The starting design is a 126-residue nanobody against large ribosomal subunit protein bL21 from Actinomycetota. All structures and outcomes here come from computation, and none has been measured.

Target: MYAIVRSGGRQEKVAVGDTVVMDRQSAELGSNISLPALLVVENGKVTHDAATLSATKVTAEVVSHDRGPKIKIQHYRNKTGYKRRLGHRQELTTVRVTDIKVGK

Starting design: QVQLQESGGGLVQAGGSLRLSCAASGGIDSLYTLAWFRQAPGKAREFAAGIFVRSGVTDYEDSVKGRFTISRDNAKNTMYLQMNSLKPEDTAVYYCAARGPGGFFRIRDEEHYAYWGKGTQVTVSS

Predicted complex (target, then binder):
């Protein structure tokens, strides 16, 4: 069984047991989050009707919050030849998909 | 430009152990996820093990769980795959793969990896 979920305007396939990275979520480590399902496939049967999907629950446990590698950003300011290197790191959350329940 | 090079492959008897290494160079500061994939003769390439370099979170394909251990030495920019209790079914070319952060992705999905090594052969005799 797997679901197609939406995250950040993207559609991605997930199954129970998958480890998934996404943009930072506010949920605490060890807590559960829900991923909106666009489609569920179970035993070859596709579920895509809106009522069933709105009741469908894709559950994932927050495993870590971290930042990606430092991305060096250079800025030229005016005509001074000044360079300033800014460290920027993407805020990220890693989750593990624990359950997919088709709604009723 | 990130470059990956595997080493440590070879011939080993069933029940034996090998340790694969993947040395990373180039723009390695941008890497977020490292993984090992493998391709057995006549089969599609499949995920074996992966690690998020910052958090240390790992994932393993079910058939290798408990036998393989992925690790990383930050000082050497090297990823390792310790392979214990090897079986003939583990015979494959093993590839090191890497990607940076960004977007939604599944660690097991080979399509999400931008950088690949050339592979190292592991052969397990019965």
């Amino acid at each position: 069984m797997y679901a197609i979920v939406r995250s950040g305007g993207r559609q991605e396939k997930v199954a129970v047991g998958d480890t998934v990275v996404m943009d930072r979520q506010s949920a605490e480590l060890g807590s559960n989050i829900s991923l909106p399902a666009l489609l569920v496939v179970e035993n070859g049967k596709v579920t895509h009707d809106a009522a069933t999907l709105s009741a469908t629950k894709v559950t994932a446990e927050v495993v870590s919050h971290d930042r990606g590698p430092k991305i060096k950003i250079q800025h030229y300011r005016n005509k001074t030849g000044y360079k300033r290197r800014l460290g920027h790191r993407q805020e990220l959350t890693t989750v593990r998909v624990t359950d997919i329940k088709v709604g009723k | 430009q990130v470059q990956l090079q595997e080493s440590g492959g070879g011939l080993v008897q069933a029940g034996g152990s090998l340790r694969l290494s993947c040395a990373a160079s180039g723009g390695i500061d941008s890497l977020y996820t490292l993984a090992w994939f493998r391709q057995a003769p006549g089969k599609a390439r499949e995920f074996a093990a992966g690690i998020f370099v910052r958090s240390g979170v790992t994932d393993y394909e079910d058939s290798v769980k408990g036998r393989f251990t992925i690790s990383r030495d930050n000082a050497k920019n090297t990823m390792y795959l310790q392979m214990n209790s090897l079986k003939p079914e583990d015979t494959a070319v093993y590839y090191c793969a890497a990607r940076g952060p960004g977007g939604f992705f599944r660690i097991r999905d080979e399509e999400h990896y931008a950088y690949w090594g050339k592979g190292t052969q592991v052969t397990v005799s019965s």

Numbering is sequential along each chain, with no antibody scheme. The binder's CDR3 runs along a target strand, with F105 and I107 pairing backbone to backbone with target V21 and T19. Binder F104 lies against target S7, E12, V14, V20 and M22. From CDR2, F52 covers target T19, V21 and T94, while CDR1 sets Y32 beside target D66 and P69.

I'd call R106->K a predicted loser for binding. In CDR3, the arginine forms a salt bridge with target D18 and a hydrogen bond to the backbone of target K13. Lysine keeps the charge, yet the design cannot be placed reliably, which suggests that arginine's reach and hydrogen-bonding geometry matter.

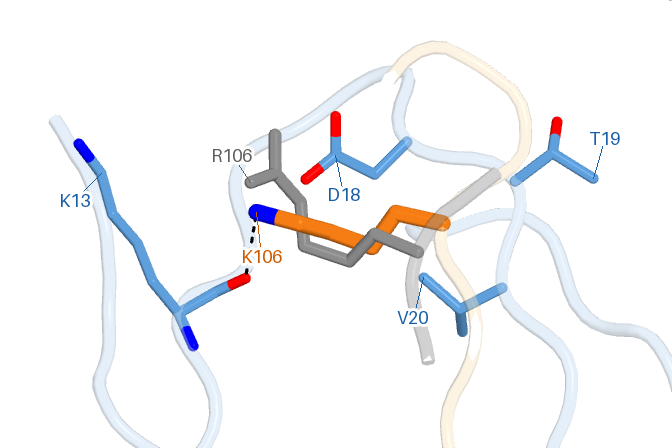
R106->K beside target K13, D18, T19 and V20, with the old side chain gray, the new one orange and target residues blue. Each close-up shows one of several predicted models, with close polar atoms joined by dashes; the description keeps to bonds found in a majority of the models.

The predicted outcome of Y32->R is a less stable complex. The tyrosine rests on target V21, D66, G68, P69 and L92 and hydrogen-bonds to D66. With arginine, no dependable binding mode emerges. A flexible, charged chain probably covers this partly nonpolar patch less well than a ring does.

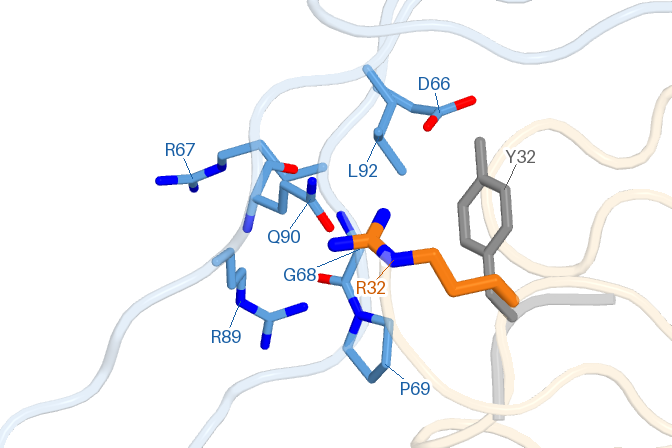
Y32->R laid onto the earlier design's pose, near target D66, G68, P69 and L92.

F104->W: modelled binding holds about steady versus the running best, and the mutation is not kept. Phenylalanine sits among target side chains that include V14, V20 and M22. Tryptophan may offer similar hydrophobic surface, but this design's placement is uncertain, so contacts cannot confirm that.

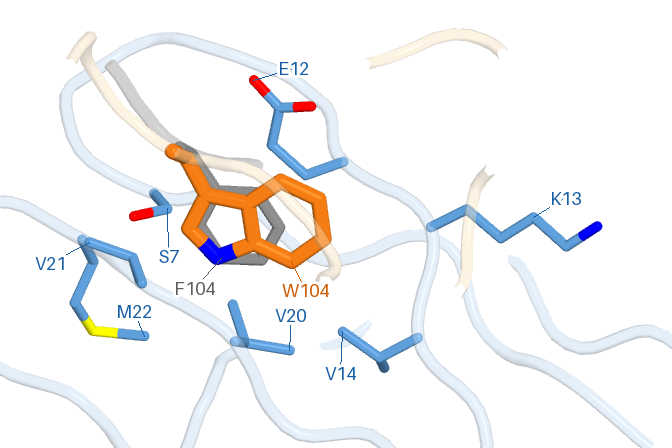
F104->W among target S7, E12, V14, V20 and M22.

The short version for G103->A: likely better binding. This CDR3 glycine only grazes target V21, M22 and Q90. Alanine settles against target M22 and D23, and its backbone hydrogen-bonds to target R10. Next door, binder F104 trades target V14 for R6, R10 and Q11. The methyl group may fill a small gap and restrain the loop. This design becomes the running best.

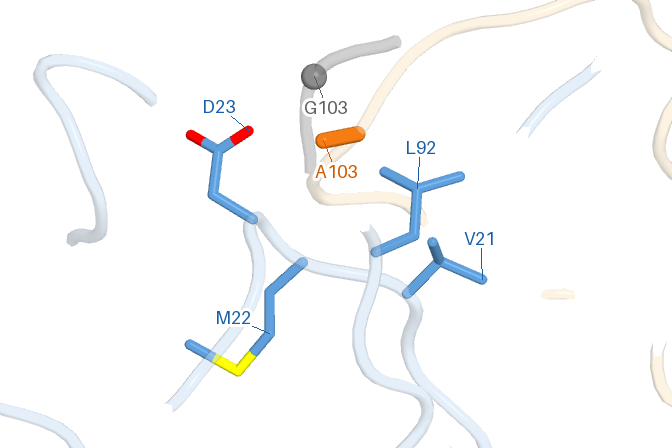
G103->A with target V21, M22, D23 and L92.

Introduced into this binder, D109->I is a large setback for predicted binding. The CDR3 aspartate lies near target E12, so removing a like charge might seem helpful, but the isoleucine design has no trustworthy pose. The contacts do not explain the loss.

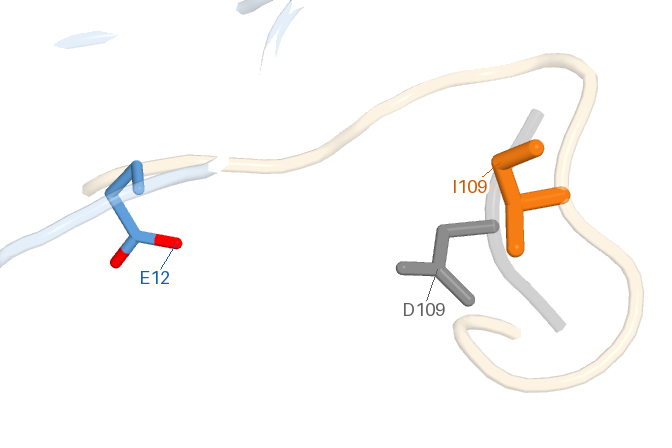
D109->I near target E12.

I'd call I107->D a heavy loser for modelled binding. Isoleucine leans on target T19 while their backbones pair. With aspartate, the binder's position becomes uncertain. A short, charged side chain with little liking for strands plausibly undermines both the packing and the pairing.

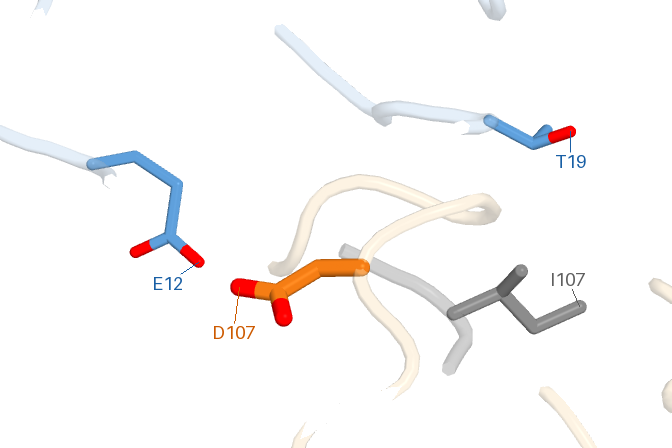
I107->D laid onto the earlier design's pose, with target E12 and T19.

The computed outcome of D29->Q is a destabilized complex. Either side chain at this CDR1 position merely brushes target P69. Elsewhere, the backbone of binder R106 loses a hydrogen bond to target E12, but nothing local accounts for the result.

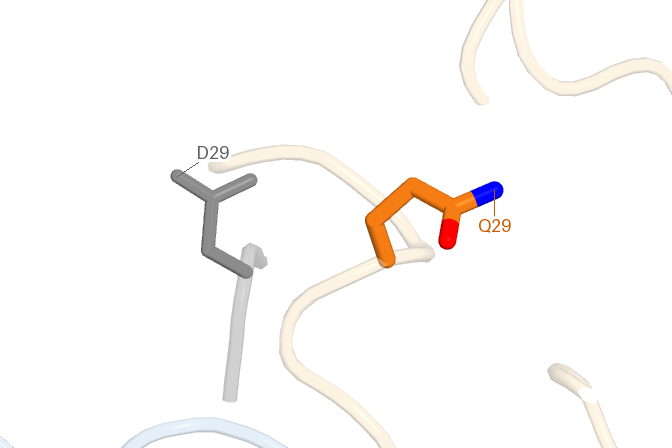
D29->Q with the old binder laid onto the new pose and no target residue close enough to draw.

F104->Y: predicted binding deteriorates sharply versus the running best. Phenylalanine now nestles among target V5, S7, V20 and their neighbors, and its backbone pairs with target V21. The tyrosine design finds no convincing fit. This pocket may have no good place for a hydroxyl at the ring's tip.

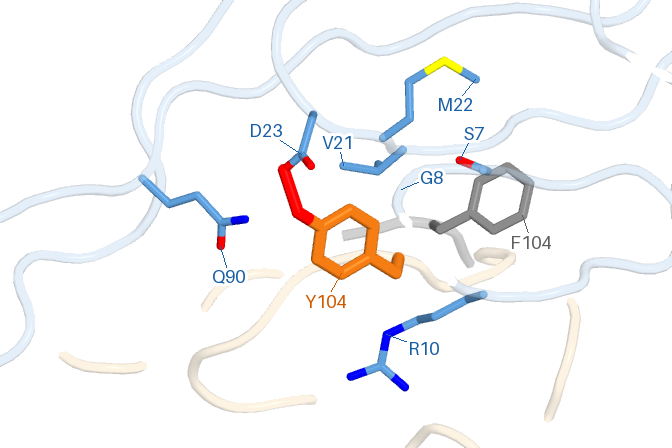
F104->Y with target S7, R10, V21, M22 and D23.

The short version for F104->Q: likely much worse binding. Glutamine replaces the ring that lies against target V5 and V20 with a flexible amide, and the complex can no longer be modelled with confidence. The pocket appears to prefer a large, mostly nonpolar occupant.

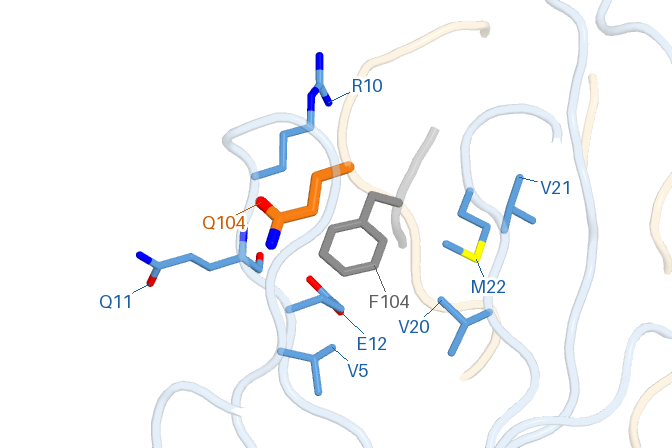
F104->Q laid onto the earlier design's pose, among target V5, R10, Q11, E12 and V20.

Introduced into this binder, F105->Y is a predicted improvement. Both residues lie against target V21 and pair with its backbone, so the differences are nearby. Binder A103 exchanges packing on target M22 and D23 for packing on R10 and a backbone pairing with D23, while binder F104 loses its backbone bond to target V21. The gain may come from this reseating of the loop. Y105 joins A103 in the running best.

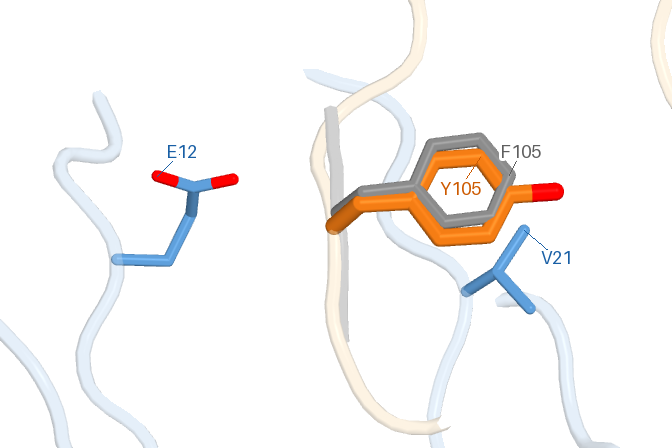
F105->Y beside target E12 and V21.

I'd call D59->T a loser for computed binding. In CDR2, threonine keeps the aspartate's hydrogen bond to target T19 but no longer packs against it. Binder F52, V57 and A103 also lose their hold on target T19, V63 and R10, respectively. That loosening seems to outweigh new packing of binder R106 on target K13 and D18.

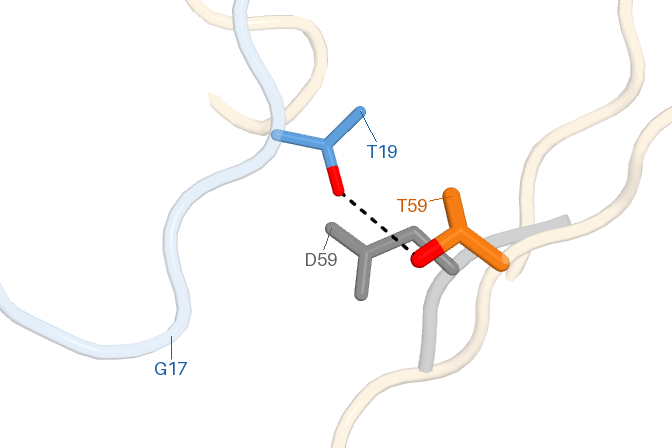
D59->T with target G17 and T19.

The expected outcome of H112->L is a much less stable complex. This CDR3 histidine presses against target E12 and hydrogen-bonds to it, whereas leucine hardly reaches it. Binder R106 gains contacts, including a salt bridge to target E12, while binder Y32 loses packing on target D66. The rearrangement apparently cannot replace histidine as a partner for the glutamate.

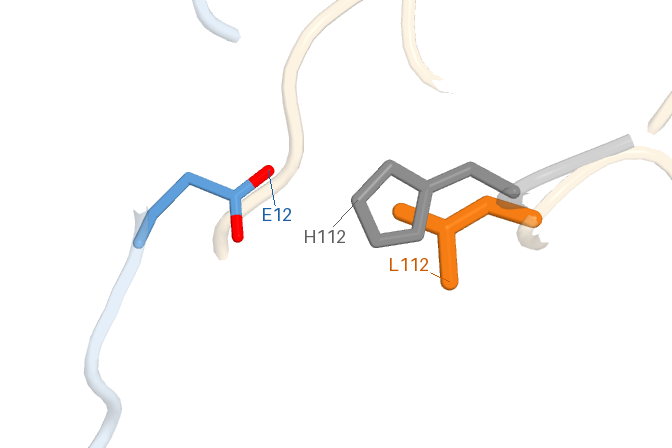
H112->L next to target E12.

Y105->W: modelled binding falls far below the running best. Tryptophan preserves the packing and backbone pairing with target V21, but the surrounding contacts largely revert. Binder A103 returns to target M22, giving up its packing on R10 and pairing with D23, and binder R106 loses its backbone bond to target E12. The bulkier ring may push the loop out of its preferred seat.

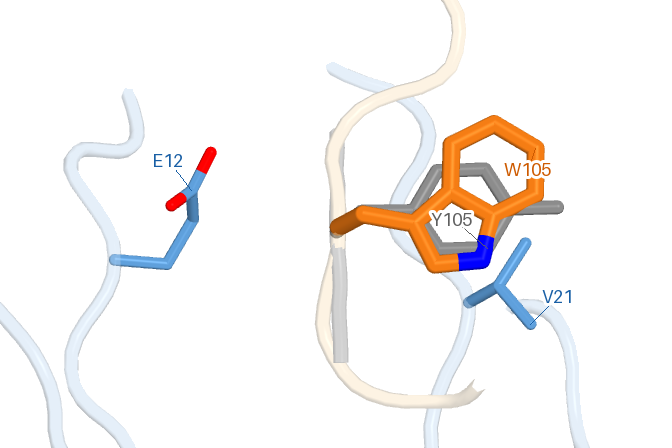
Y105->W beside target E12 and V21.

The short version for R108->A: likely worse binding. The CDR3 arginine donates a hydrogen bond to the backbone of target G17, while alanine makes no lasting contact. New packing of binder R106 on target D18 does not seem to compensate.

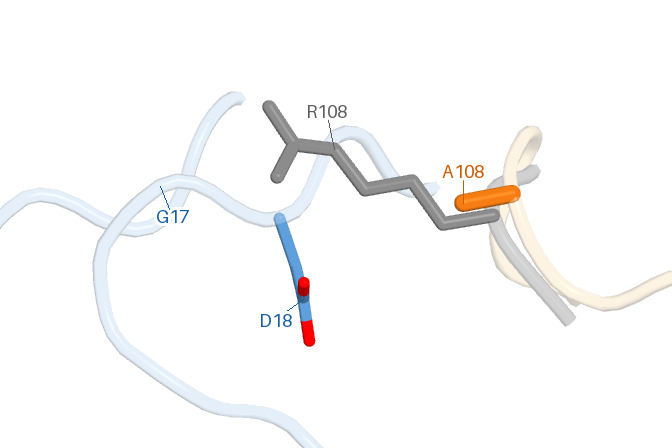
R108->A with target G17 and D18.

Introduced into this binder, R108->Y is a major predicted setback. Where arginine reaches the backbone of target G17, tyrosine leaves the design without a well-defined pose. Taken with the alanine result, this suggests that a long, positive side chain suits the area around target D18.

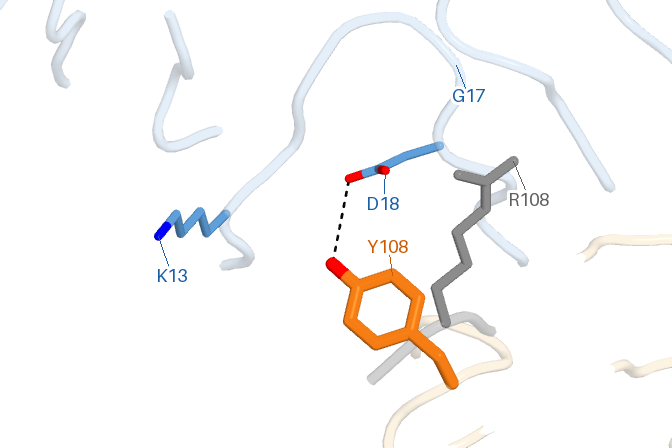
R108->Y with target K13, G17 and D18.

I'd call S55->R a predicted winner for binding. The CDR2 serine only skims target S64 and D66. Arginine lies along D66, forms a salt bridge with it and hydrogen-bonds to the backbone of target H65. Binder R54 also gains a salt bridge to target D66, though it leaves G68, and binder Y32 leaves target V21. Added reach and complementary charge probably explain the gain. R55 is carried forward.

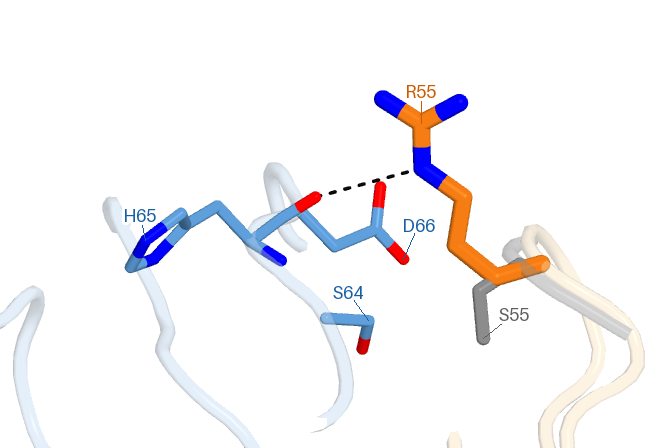
S55->R near target S64, H65 and D66.

The modelled outcome of I107->M is a strongly destabilized complex. Methionine retains both the backbone pairing and the packing with target T19, so the contacts offer no explanation. Since aspartate also fares badly, isoleucine's strand-favoring branched shape may be what counts.

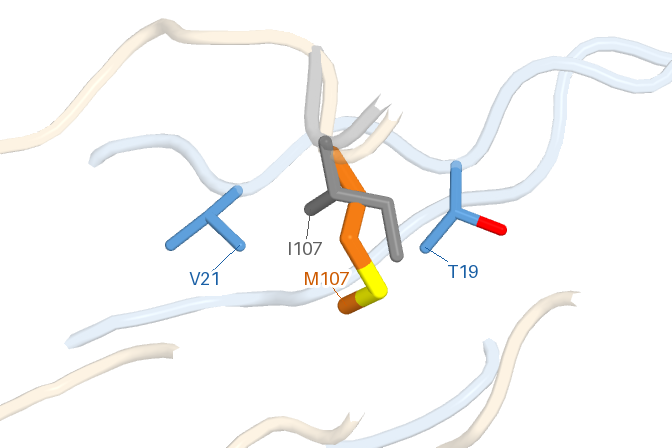
I107->M with target T19 and V21.

F52->V: predicted binding improves over the running best. The ring covers target T19, V21 and T94, while valine makes only glancing contact with V21 and T94. Other binder residues gain packing, however: Y32 on target V21, R55 on target S64 and V57 on target T94. Removing bulk may let these loops settle closer. V52 is kept.

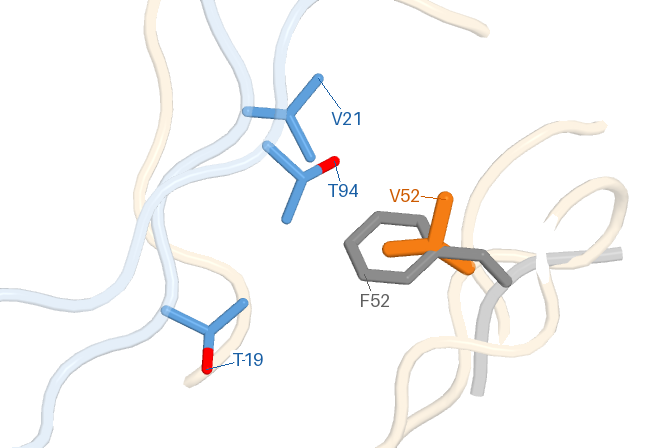
F52->V facing target T19, V21 and T94.

The short version for F104->D: likely far worse binding. Aspartate hydrogen-bonds to target S7 and pairs with the backbone of target V21, but it abandons the ring's packing on target V5, V20 and M22, among others. It also brings a negative charge close to target D23. Lost nonpolar contact and repulsion probably both contribute.

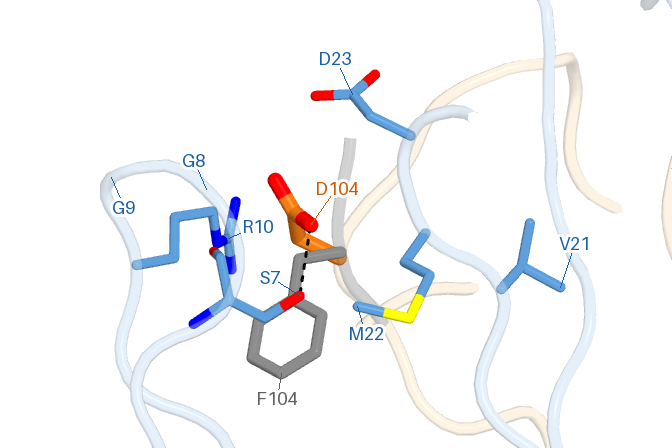
F104->D among target S7, R10, V21, M22 and D23.

The best design overall carries F52->V, S55->R, G103->A and F105->Y. It is predicted to bind far better than the start, and its interface is modelled with confidence.

Final design: QVQLQESGGGLVQAGGSLRLSCAASGGIDSLYTLAWFRQAPGKAREFAAGIVVRRGVTDYEDSVKGRFTISRDNAKNTMYLQMNSLKPEDTAVYYCAARGPGAFYRIRDEEHYAYWGKGTQVTVSS

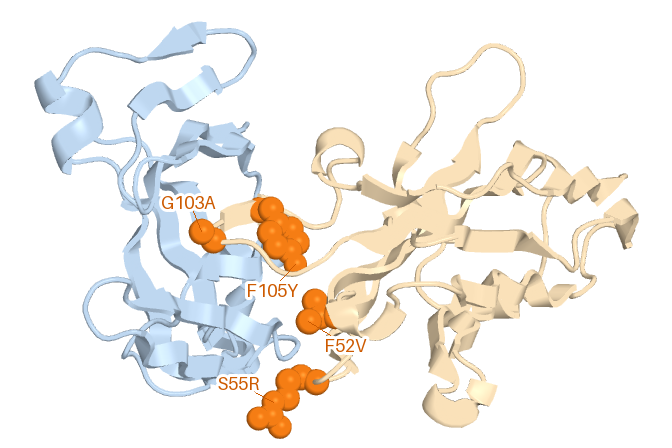
The whole final complex, with the target pale blue, the binder pale orange and the side chains that differ from the start as orange spheres.

Against this target, the predictions favor a CDR3 that pairs its backbone with target T19, V21 and D23. On the binder, that stretch does best with alanine at 103, a large nonpolar ring at 104, tyrosine at 105 and isoleucine at 107. Around it, the target's acidic residues want polar partners: binder R106 and R108 at target D18, binder H112 at target E12, and binder Y32, R54 and R55 at target D66. Binder 52 does better with valine than with a bulky phenylalanine, and binder D59 suits target T19 and R96.

The predictions disfavor tyrosine, glutamine or aspartate at binder 104, tryptophan at 105, arginine at 32, and even mild-looking swaps such as R106->K and I107->M. They also favor keeping binder D29 and D109, although the contacts do not show why.